Designing a minibinder against a bacterial SET domain-containing protein

The target is a SET domain-containing protein from bacteria.

Target sequence: MKTDKVVIKQSDIHGKGVFATRDFKAGEIILQWDKSVILSDVEFERLSDNEKQYVNFMEGVHVYMQEPEKYVNHSSNPNTIAKQFCDIATRDIKEGEEITSNYDEV

Starting binder: QKEDKEKESERSPYYRRRLARAILNEIVYRARKDSSREETEEAVSLLRSFLRSPTAKPTKAQKEILKKFLSKMNFHTRRLILRLLREFRSR

Folding the sequences together gives this model.
């Protein structure tokens, strides 16, 4: 768990959100995803749509997202990019800022 | 845990965006094996626009872009694309 980097709180965007507990520089890894739950194609297809929303497909595998990364919210002007099973700062992030990614970018 | 249909989750653009992300990420990954990066990006951009406006009718040019893209995809990737269009275009 990356408790020193982020905290889960209520979000103004949606539900719970992930928030910076300190400043970060562009290029820093904010979150490294927990990959303990990987689903096969068949397992993913059998999930309900409500459960499918918590799956992220990256590098050929379906990752069932865990806390805290599960709560990273969408923004069209995000401060991270999802890559290599990480959320990586794309610009400087200030303490207290909500961590976001653009769900439309792959 | 049951979800209330009168709450945000069923009508929420956030719910649709998360579900679309799960399907689109797989489409993008698989399509790059069968099409150029430029062609994939063009088709995926179009798919995203339809997800944002699910009742919008595609233009003739947009239909041709999708048709050309689909013709290059293997069976699995084509099924994903058609499923996405079917599940998100309808009333």
């Amino acid at each position: 768990m990356k408790t020193d980097k982020v905290v889960i709180k209520q979000s103004d965007i949606h539900g719970k959100g992930v928030f910076a507990t300190r400043d970060f520089k562009a290029g820093e890894i904010i979150l490294q995803w927990d990959k303990s739950v990987i689903l096969s194609d068949v397992e993913f297809e059998r999930l309900s749509d409500n459960e499918k929303q918590y799956v992220n497909f990256m590098e050929g595998v379906h990752v069932y997202m865990q806390e805290p990364e599960k709560y990273v919210n969408h923004s069209s002007n995000p401060n991270t990019i999802a890559k290599q099973f990480c959320d990586i700062a794309t610009r400087d992030i200030k303490e207290g800022e909500e961590i976001t990614s653009n769900y439309d970018e792959v | 845990q049951k979800e209330d249909k009168e709450k945000e989750s069923e009508r929420s653009p956030y719910y649709r965006r998360r579900l679309a992300r799960a399907i689109l990420n797989e489409i993008v990954y698989r399509a790059r094996k069968d099409s150029s990066r430029e062609e994939t990006e063009e088709a995926v951009s179009l798919l995203r626009s339809f997800l944002r406006s699910p009742t919008a009718k595609p233009t003739k040019a947009q239909k041709e872009i999708l048709k050309k893209f689909l013709s290059k995809m293997n069976f699995h990737t084509r099924r994903l694309i058609l499923r996405l269009l079917r599940e998100f275009r309808s009333r």

None of these binders has been made or assayed, so every structure and binding effect is a prediction.

1. R17V and R21Y replace two arginines in binder helix 2, whose contacts are unknown because the starting binder cannot be docked reliably. Relative to the start, the pair makes the predicted interaction weaker. The variant's placement is just as uncertain, so no contact explains the result, and the start remains the working design.

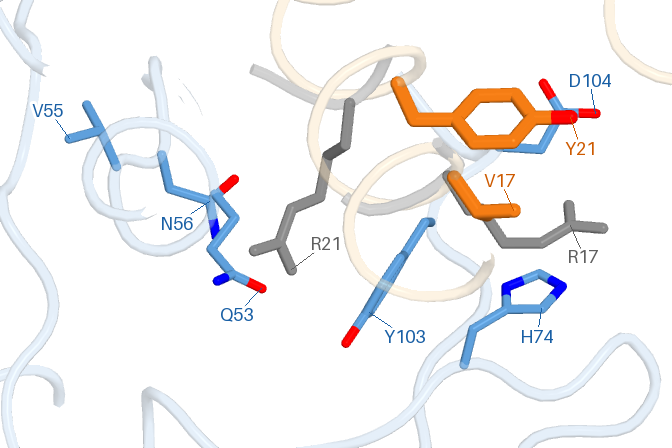
R17V and R21Y near target Q53, N56, Y103 and D104, with old side chains in gray, new ones in orange and target residues in blue. Here and below, any dashes link polar atoms that lie close in one sampled model; some don't hold up in repeat predictions, and the text doesn't count them.

2. E3S shortens a glutamate in helix 1 and R18T an arginine in helix 2, neither with known partners. The model suggests that they leave affinity lower than before. There is still no dependable binding mode from which to read a cause, and both are dropped.

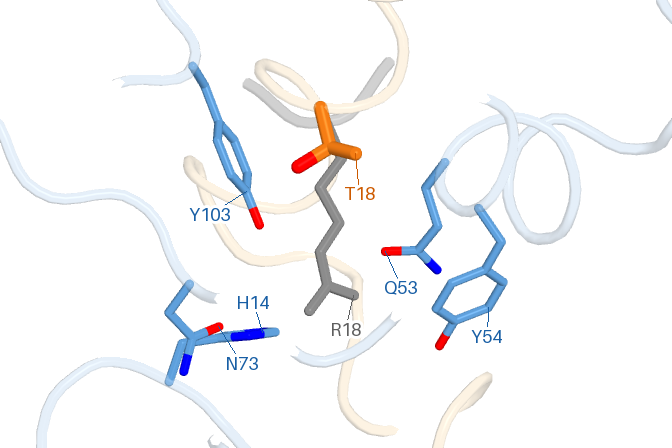
R18T with target Q53, Y54, N73 and Y103.

3. Next come E8R in helix 1 and R30Q in helix 2, again with no defined contacts to begin with. Predicted binding is diminished. The complex remains too uncertain to interpret, and the working design stays as it was.

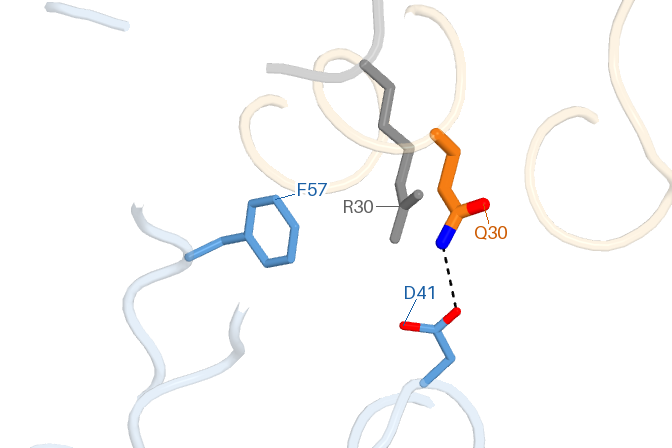
R30Q beside target D41 and F57.

4. E26Q turns a helix 2 carboxylate, its partners also undefined, into an amide of nearly the same shape. Relative to the working design, it makes the predicted interaction stronger. The binder now has a credible position, with Q26 against target F57 and H62. A neutral group is probably easier to bury beside these rings, and avoids repulsion from nearby target D41. The mutation is kept.

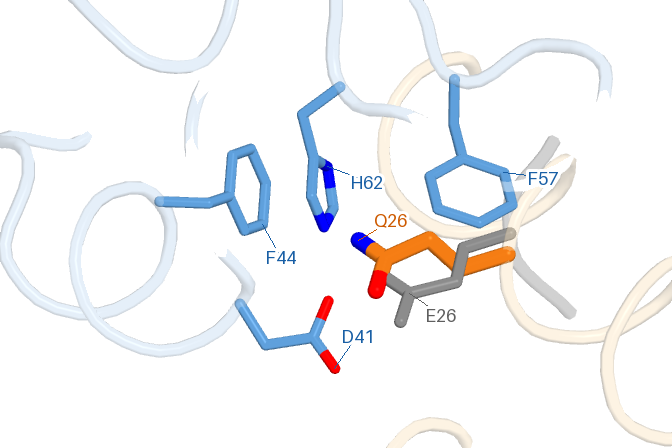
E26Q among target D41, F44, F57 and H62.

5. L24I and N25Q alter neighbors in helix 2. L24 has no lasting contact, while N25 lies against target F57 and hydrogen-bonds to its backbone and to target N56. The model suggests that the pair raises affinity. Q25 preserves those interactions and adds packing with target N56 and V106, I24 also reaches V106, and binder R21 gains a hydrogen bond to the target Q53 backbone. Better coverage of V106 may be the benefit, though the two contributions cannot be separated. Both are carried forward.

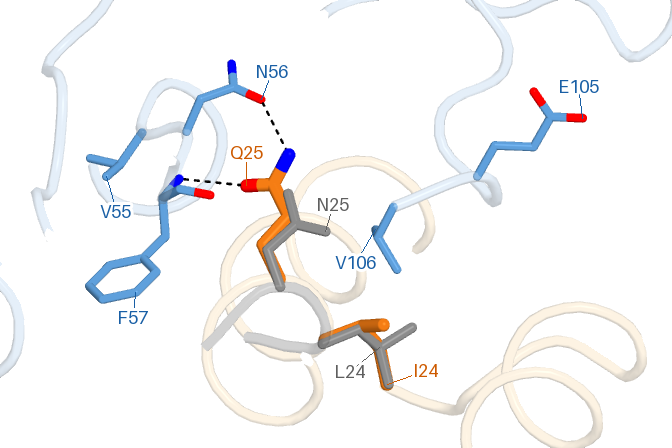
L24I and N25Q with target N56, F57 and V106.

6. Here R18Y and V28H are examined. Binder R18 rests on target Q53 and Y103 and hydrogen-bonds to N73, while binder V28 touches target V106. Predicted binding falls sharply, and the binder no longer docks convincingly. Losing the arginine's polar reach or forcing a polar ring against a valine could each be responsible. Neither is retained.

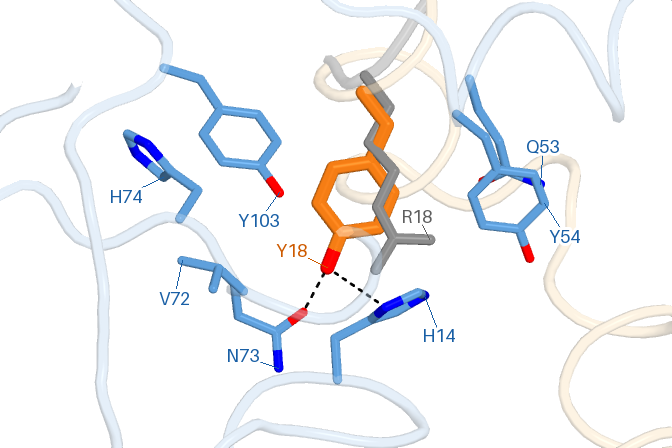
R18Y surrounded by target Q53, Y54, N73 and Y103.

7. E8S and E10P replace glutamates in helix 1 and the following loop that make no persistent contact. They come with Y14V, at a helix 2 tyrosine that nestles among target I13, H14, N73, H74 and Y103 and hydrogen-bonds to N73 and the H74 backbone. Together they make the predicted interaction neither stronger nor weaker. V14 touches only target H14, and S8 and P10 add no contacts. Either the ring matters less than it appears to, or the other mutations offset its loss. The working design is unchanged.

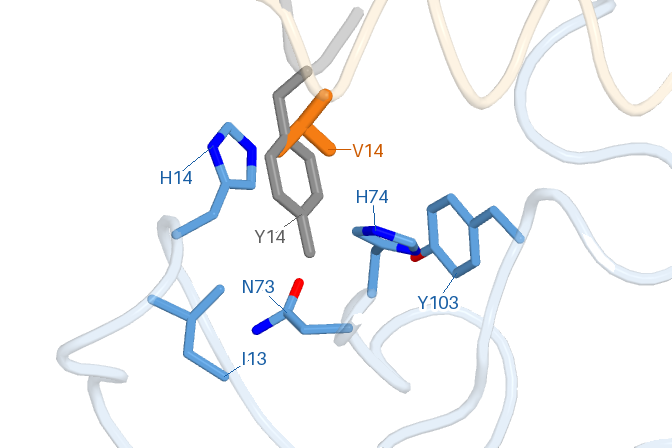
Y14V with target I13, H14, N73, H74 and Y103.

8. V28E, on its own, puts a carboxylate where the binder's valine meets target V106. The model suggests that affinity ends up much lower. E28 finds no stable partner and the binder shifts. Its R48 gains a hydrogen bond to the target D104 backbone and its R83 a salt bridge with target D49, but its I24 leaves V106, and Y14 and R21 lose contacts too. A charge presumably suits this nonpolar spot poorly, especially as V106 ends the modelled chain and so carries a carboxylate itself. V28 stays.

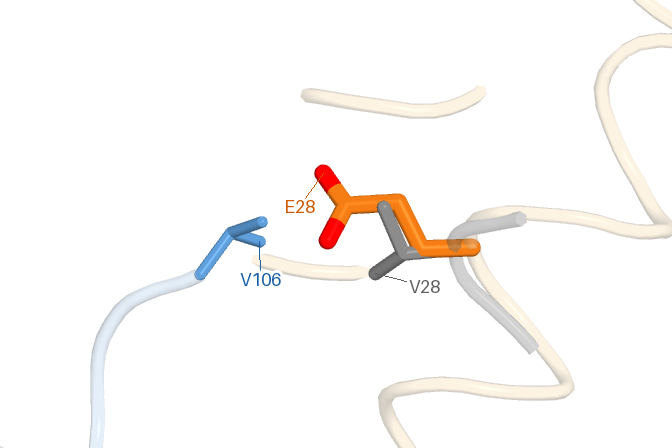
V28E next to target V106.

9. E8S is now examined alone, at a helix 1 position with no regular partner. Predicted binding is essentially unaffected. The serine only grazes target H14, consistent with a peripheral site, and it is not adopted.

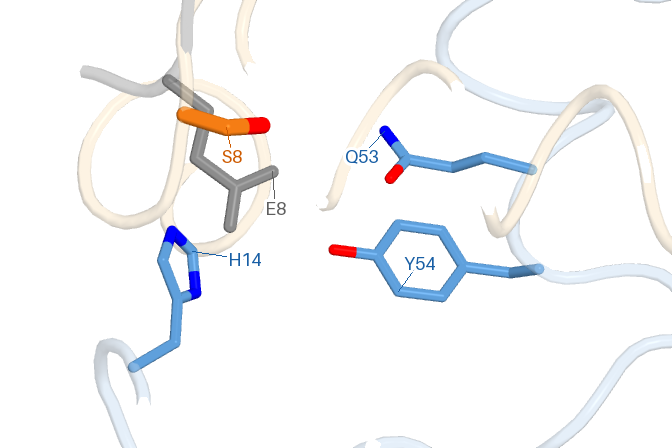
E8S with target H14, Q53 and Y54.

10. Q1S changes the binder's first residue, which does not engage the target. Relative to the working design, the predicted interaction is about the same. The serine makes no lasting contact either, as one might expect of a free end, so Q1 remains.

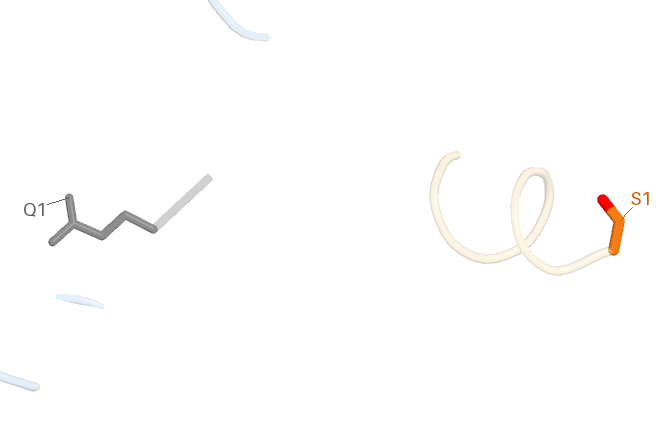
Q1S, with the old binder laid onto the new pose and no target residue close enough to draw.

11. A22L and Q26M add hydrophobic bulk to helix 2, where A22 touches target F44 and Q26 touches target F44, F57 and H62. The model suggests a large drop in affinity. L22 spreads over target F44, V55, N56 and F57, and M26 keeps the glutamine's partners. Farther along, however, binder Y14 and R18 lose their hold on target N73, and Y14 its bond to the H74 backbone, despite new contacts from binder S12 and R18. The combined bulk may nudge the helix out of register. The variant is set aside.

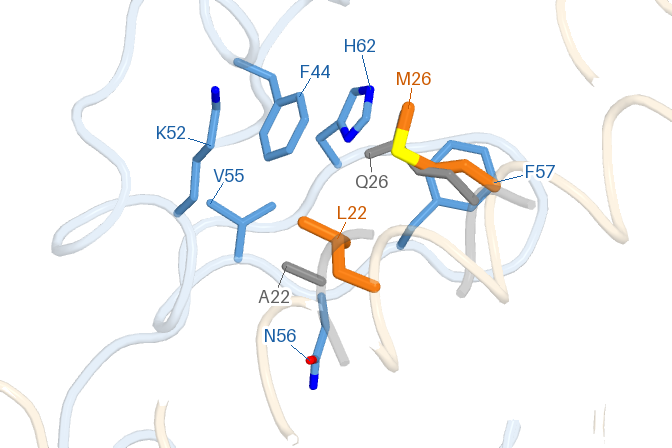
A22L and Q26M facing target F44, V55, F57 and H62.

12. Here E8P is examined with Y14W and R18F. Binder E8 is unengaged, whereas Y14 and R18 both hydrogen-bond to target N73 and lie against Y103. Predicted binding is greatly diminished. W14 and F18 keep most of the packing but none of the hydrogen bonds, and P8 merely brushes target N50. This polar patch seems to need more than aromatic surface, although a proline in helix 1 could also hurt. All three are discarded.

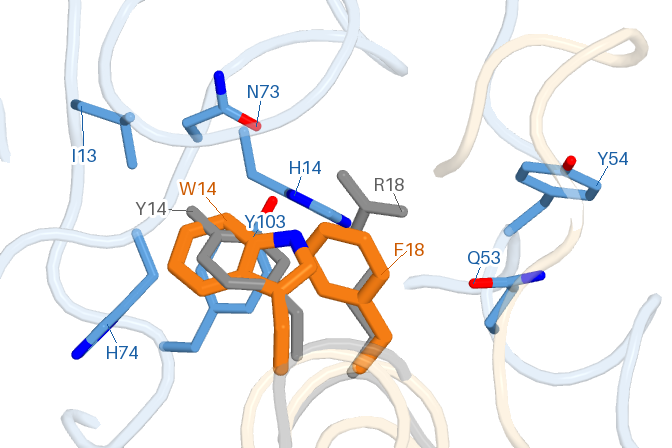
Y14W and R18F with target H14, Q53, N73, H74 and Y103.

13. L19M and A22L in helix 2 are combined with V44K in helix 3. L19 sits against target D49 and K52, A22 against target F44, and V44 has no steady partner. The three make the predicted interaction stronger. M19 lies along target K52 and Q53, L22 meets target F44, K52 and V55, and K44 hydrogen-bonds to the target V106 backbone. Binder R17 gains a bond to target H74, while binder R18 gives up N73 and settles against Y54. A lysine plausibly suits the target's acidic tail, but no mutation can take sole credit. Leucine evidently fits at 22, which casts suspicion on Q26M or its pairing with L22 in variant 11. This becomes the working design.

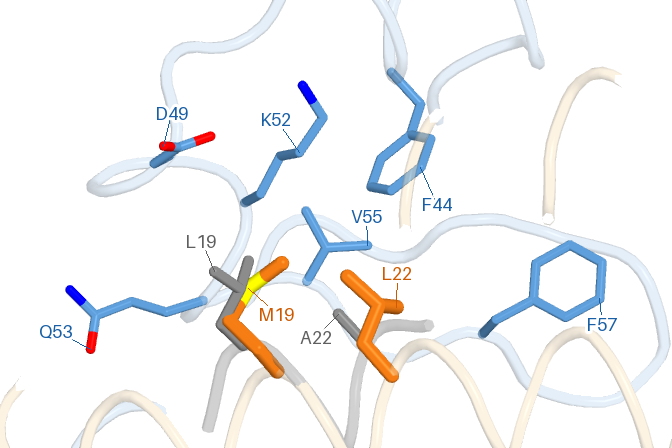
L19M and A22L with target F44, D49, K52, Q53 and V55.

14. E8S and E10P return, this time with Y14 intact, and the two glutamates still have no fixed partners. The model suggests that the pair leaves affinity higher than before. Contacts do not explain it: neither new residue engages the target, and binder R21, L22 and R30 each lose some packing. Proline may stiffen the loop, or shedding negative charge may ease the approach to an acidic surface. E8S alone was neutral, which hints at E10P, though that was in an earlier background. Both are kept.

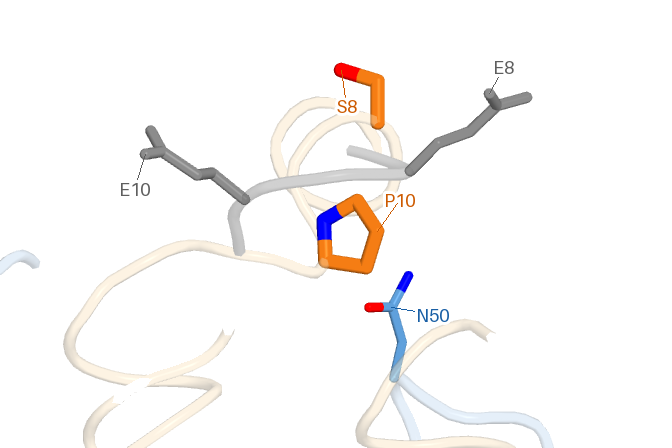
E8S and E10P near target N50, with the old binder laid onto the new pose.

15. Here S9G, Y15W and P58L are examined. Binder S9 and P58 are loop residues without stable contacts, and Y15 in helix 2 lies against target D49 and Q53. Predicted binding is much reduced. W15 keeps the same partners, G9 skims target N50 and L58 stays unengaged, but binder R18 loses target Y54 and binder Y14 loses N73. The larger ring may displace its neighbors, or the two loops may become too flexible. None is carried forward.

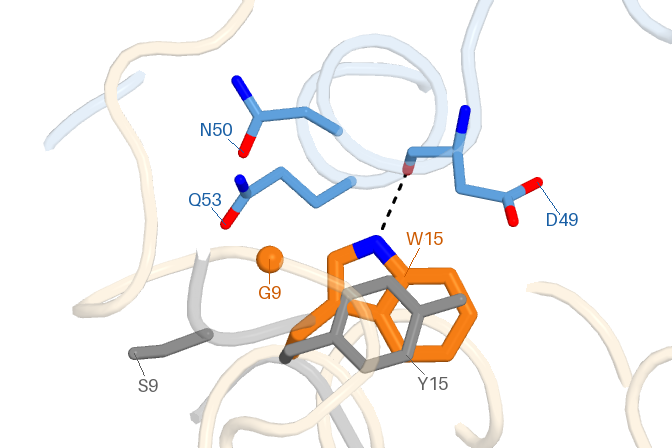
S9G and Y15W with target D49, N50 and Q53.

16. R16K in helix 2, S35L in a loop and K67E in helix 4 all replace residues with no sustained target contact. Relative to the working design, they make the predicted interaction weaker. The new side chains are equally uninvolved, and small gains and losses at binder Y14 and R30 offer no clear explanation. An effect on the fold or net charge is possible. The variant is dropped.

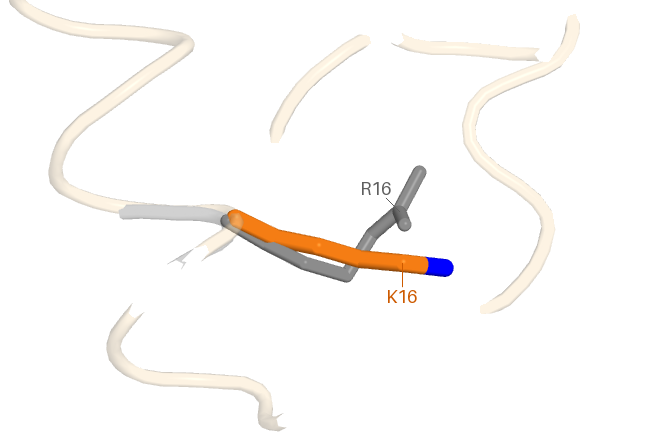
R16K, with no target residue near enough to show.

17. E3Y comes with two charge reversals, R18E and R83E. Binder E3 is unengaged, R18 hydrogen-bonds to target Q53 and Y54 and leans on Y103, and R83 in helix 5 forms a salt bridge with target E45. The model suggests that affinity is far lower, and no reliable complex emerges. E83 would probably repel E45, and E18 could hardly reproduce the arginine's contacts, though their effects are not separable. The arginines stay, as does E3.

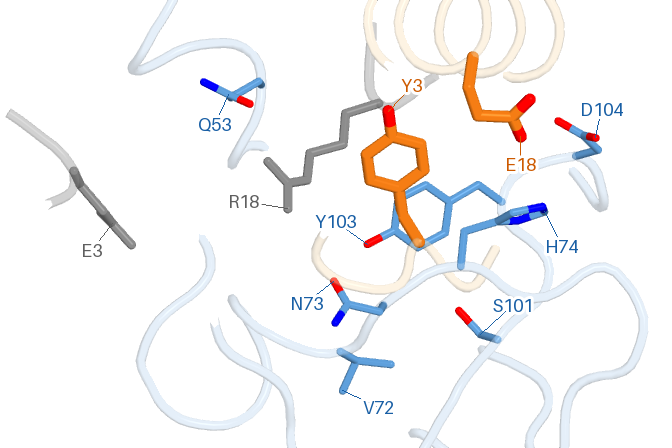
E3Y and R18E with target Q53, N73, Y103 and D104, the variant laid onto the earlier design's pose.

18. Here Q25Y is examined alone. The binder's glutamine hydrogen-bonds to target N56 and the F57 backbone and fits against F57 and V106. Predicted binding is severely diminished, and the binder's placement becomes uncertain. Both asparagine and glutamine make these hydrogen bonds, so the site probably needs an amide and has little room for a rigid ring. Q25 is retained.

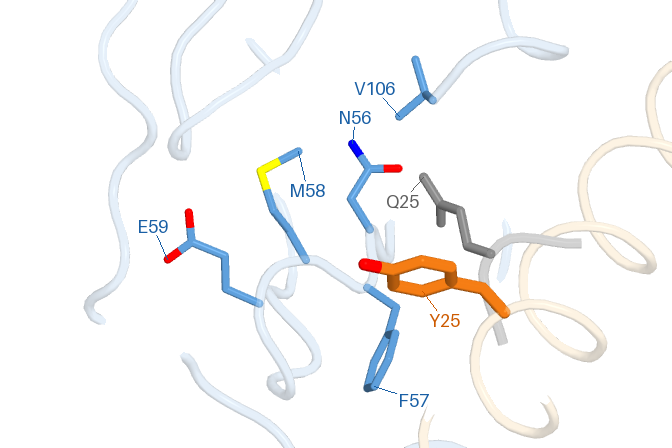
Q25Y with target N56, F57 and V106.

The best design overall is variant 14, which carries E8S, E10P, L19M, A22L, L24I, N25Q, E26Q and V44K. It has a confidently modelled interface and is predicted to bind far better than the start.

Final binder: QKEDKEKSSPRSPYYRRRMARLIIQQIVYRARKDSSREETEEAKSLLRSFLRSPTAKPTKAQKEILKKFLSKMNFHTRRLILRLLREFRSR

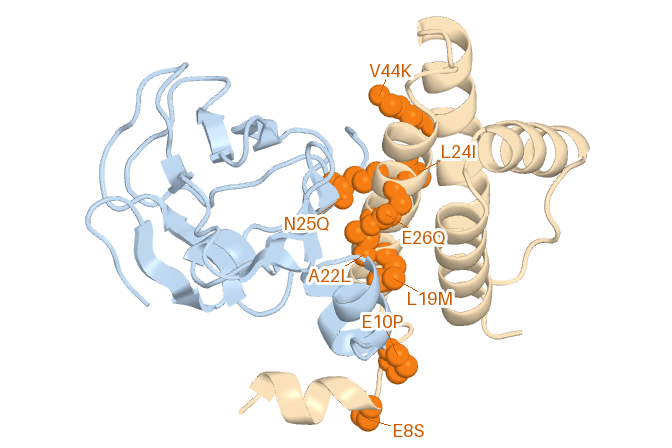
The final complex, with the target pale blue, the binder pale orange and side chains that differ from the start as orange spheres.

The predictions favor an interface carried by binder helix 2, with neutral amides at its center: Q25 bonding to target N56 and the F57 backbone, and Q26 beside target F57 and H62. Around them they favor nonpolar side chains, with L22 on target F44 and V55, M19 along target K52 and Q53, and I24 on target V106. Valine is preferred at 28, although it makes no steady contact in the final model. At the start of the helix, binder Y14 and R18 combine packing with hydrogen bonds, to target H74 and to target Q53 and Y54 respectively. Every variant lacking R18 fared worse, though always with other mutations present, and the case for Y14 is less firm.

At the rim the models favor positive charge: binder R17, K44, R48 and R52 face the target's tail at D104 and V106, while binder R30 and R83 pair with target D41 and E45. The clearest things to avoid are glutamate at binder positions 26 and 28 and tyrosine at 25. With less certainty, the predictions also argue against methionine at 26, tryptophan at 14 or 15, and making arginines at the interface acidic.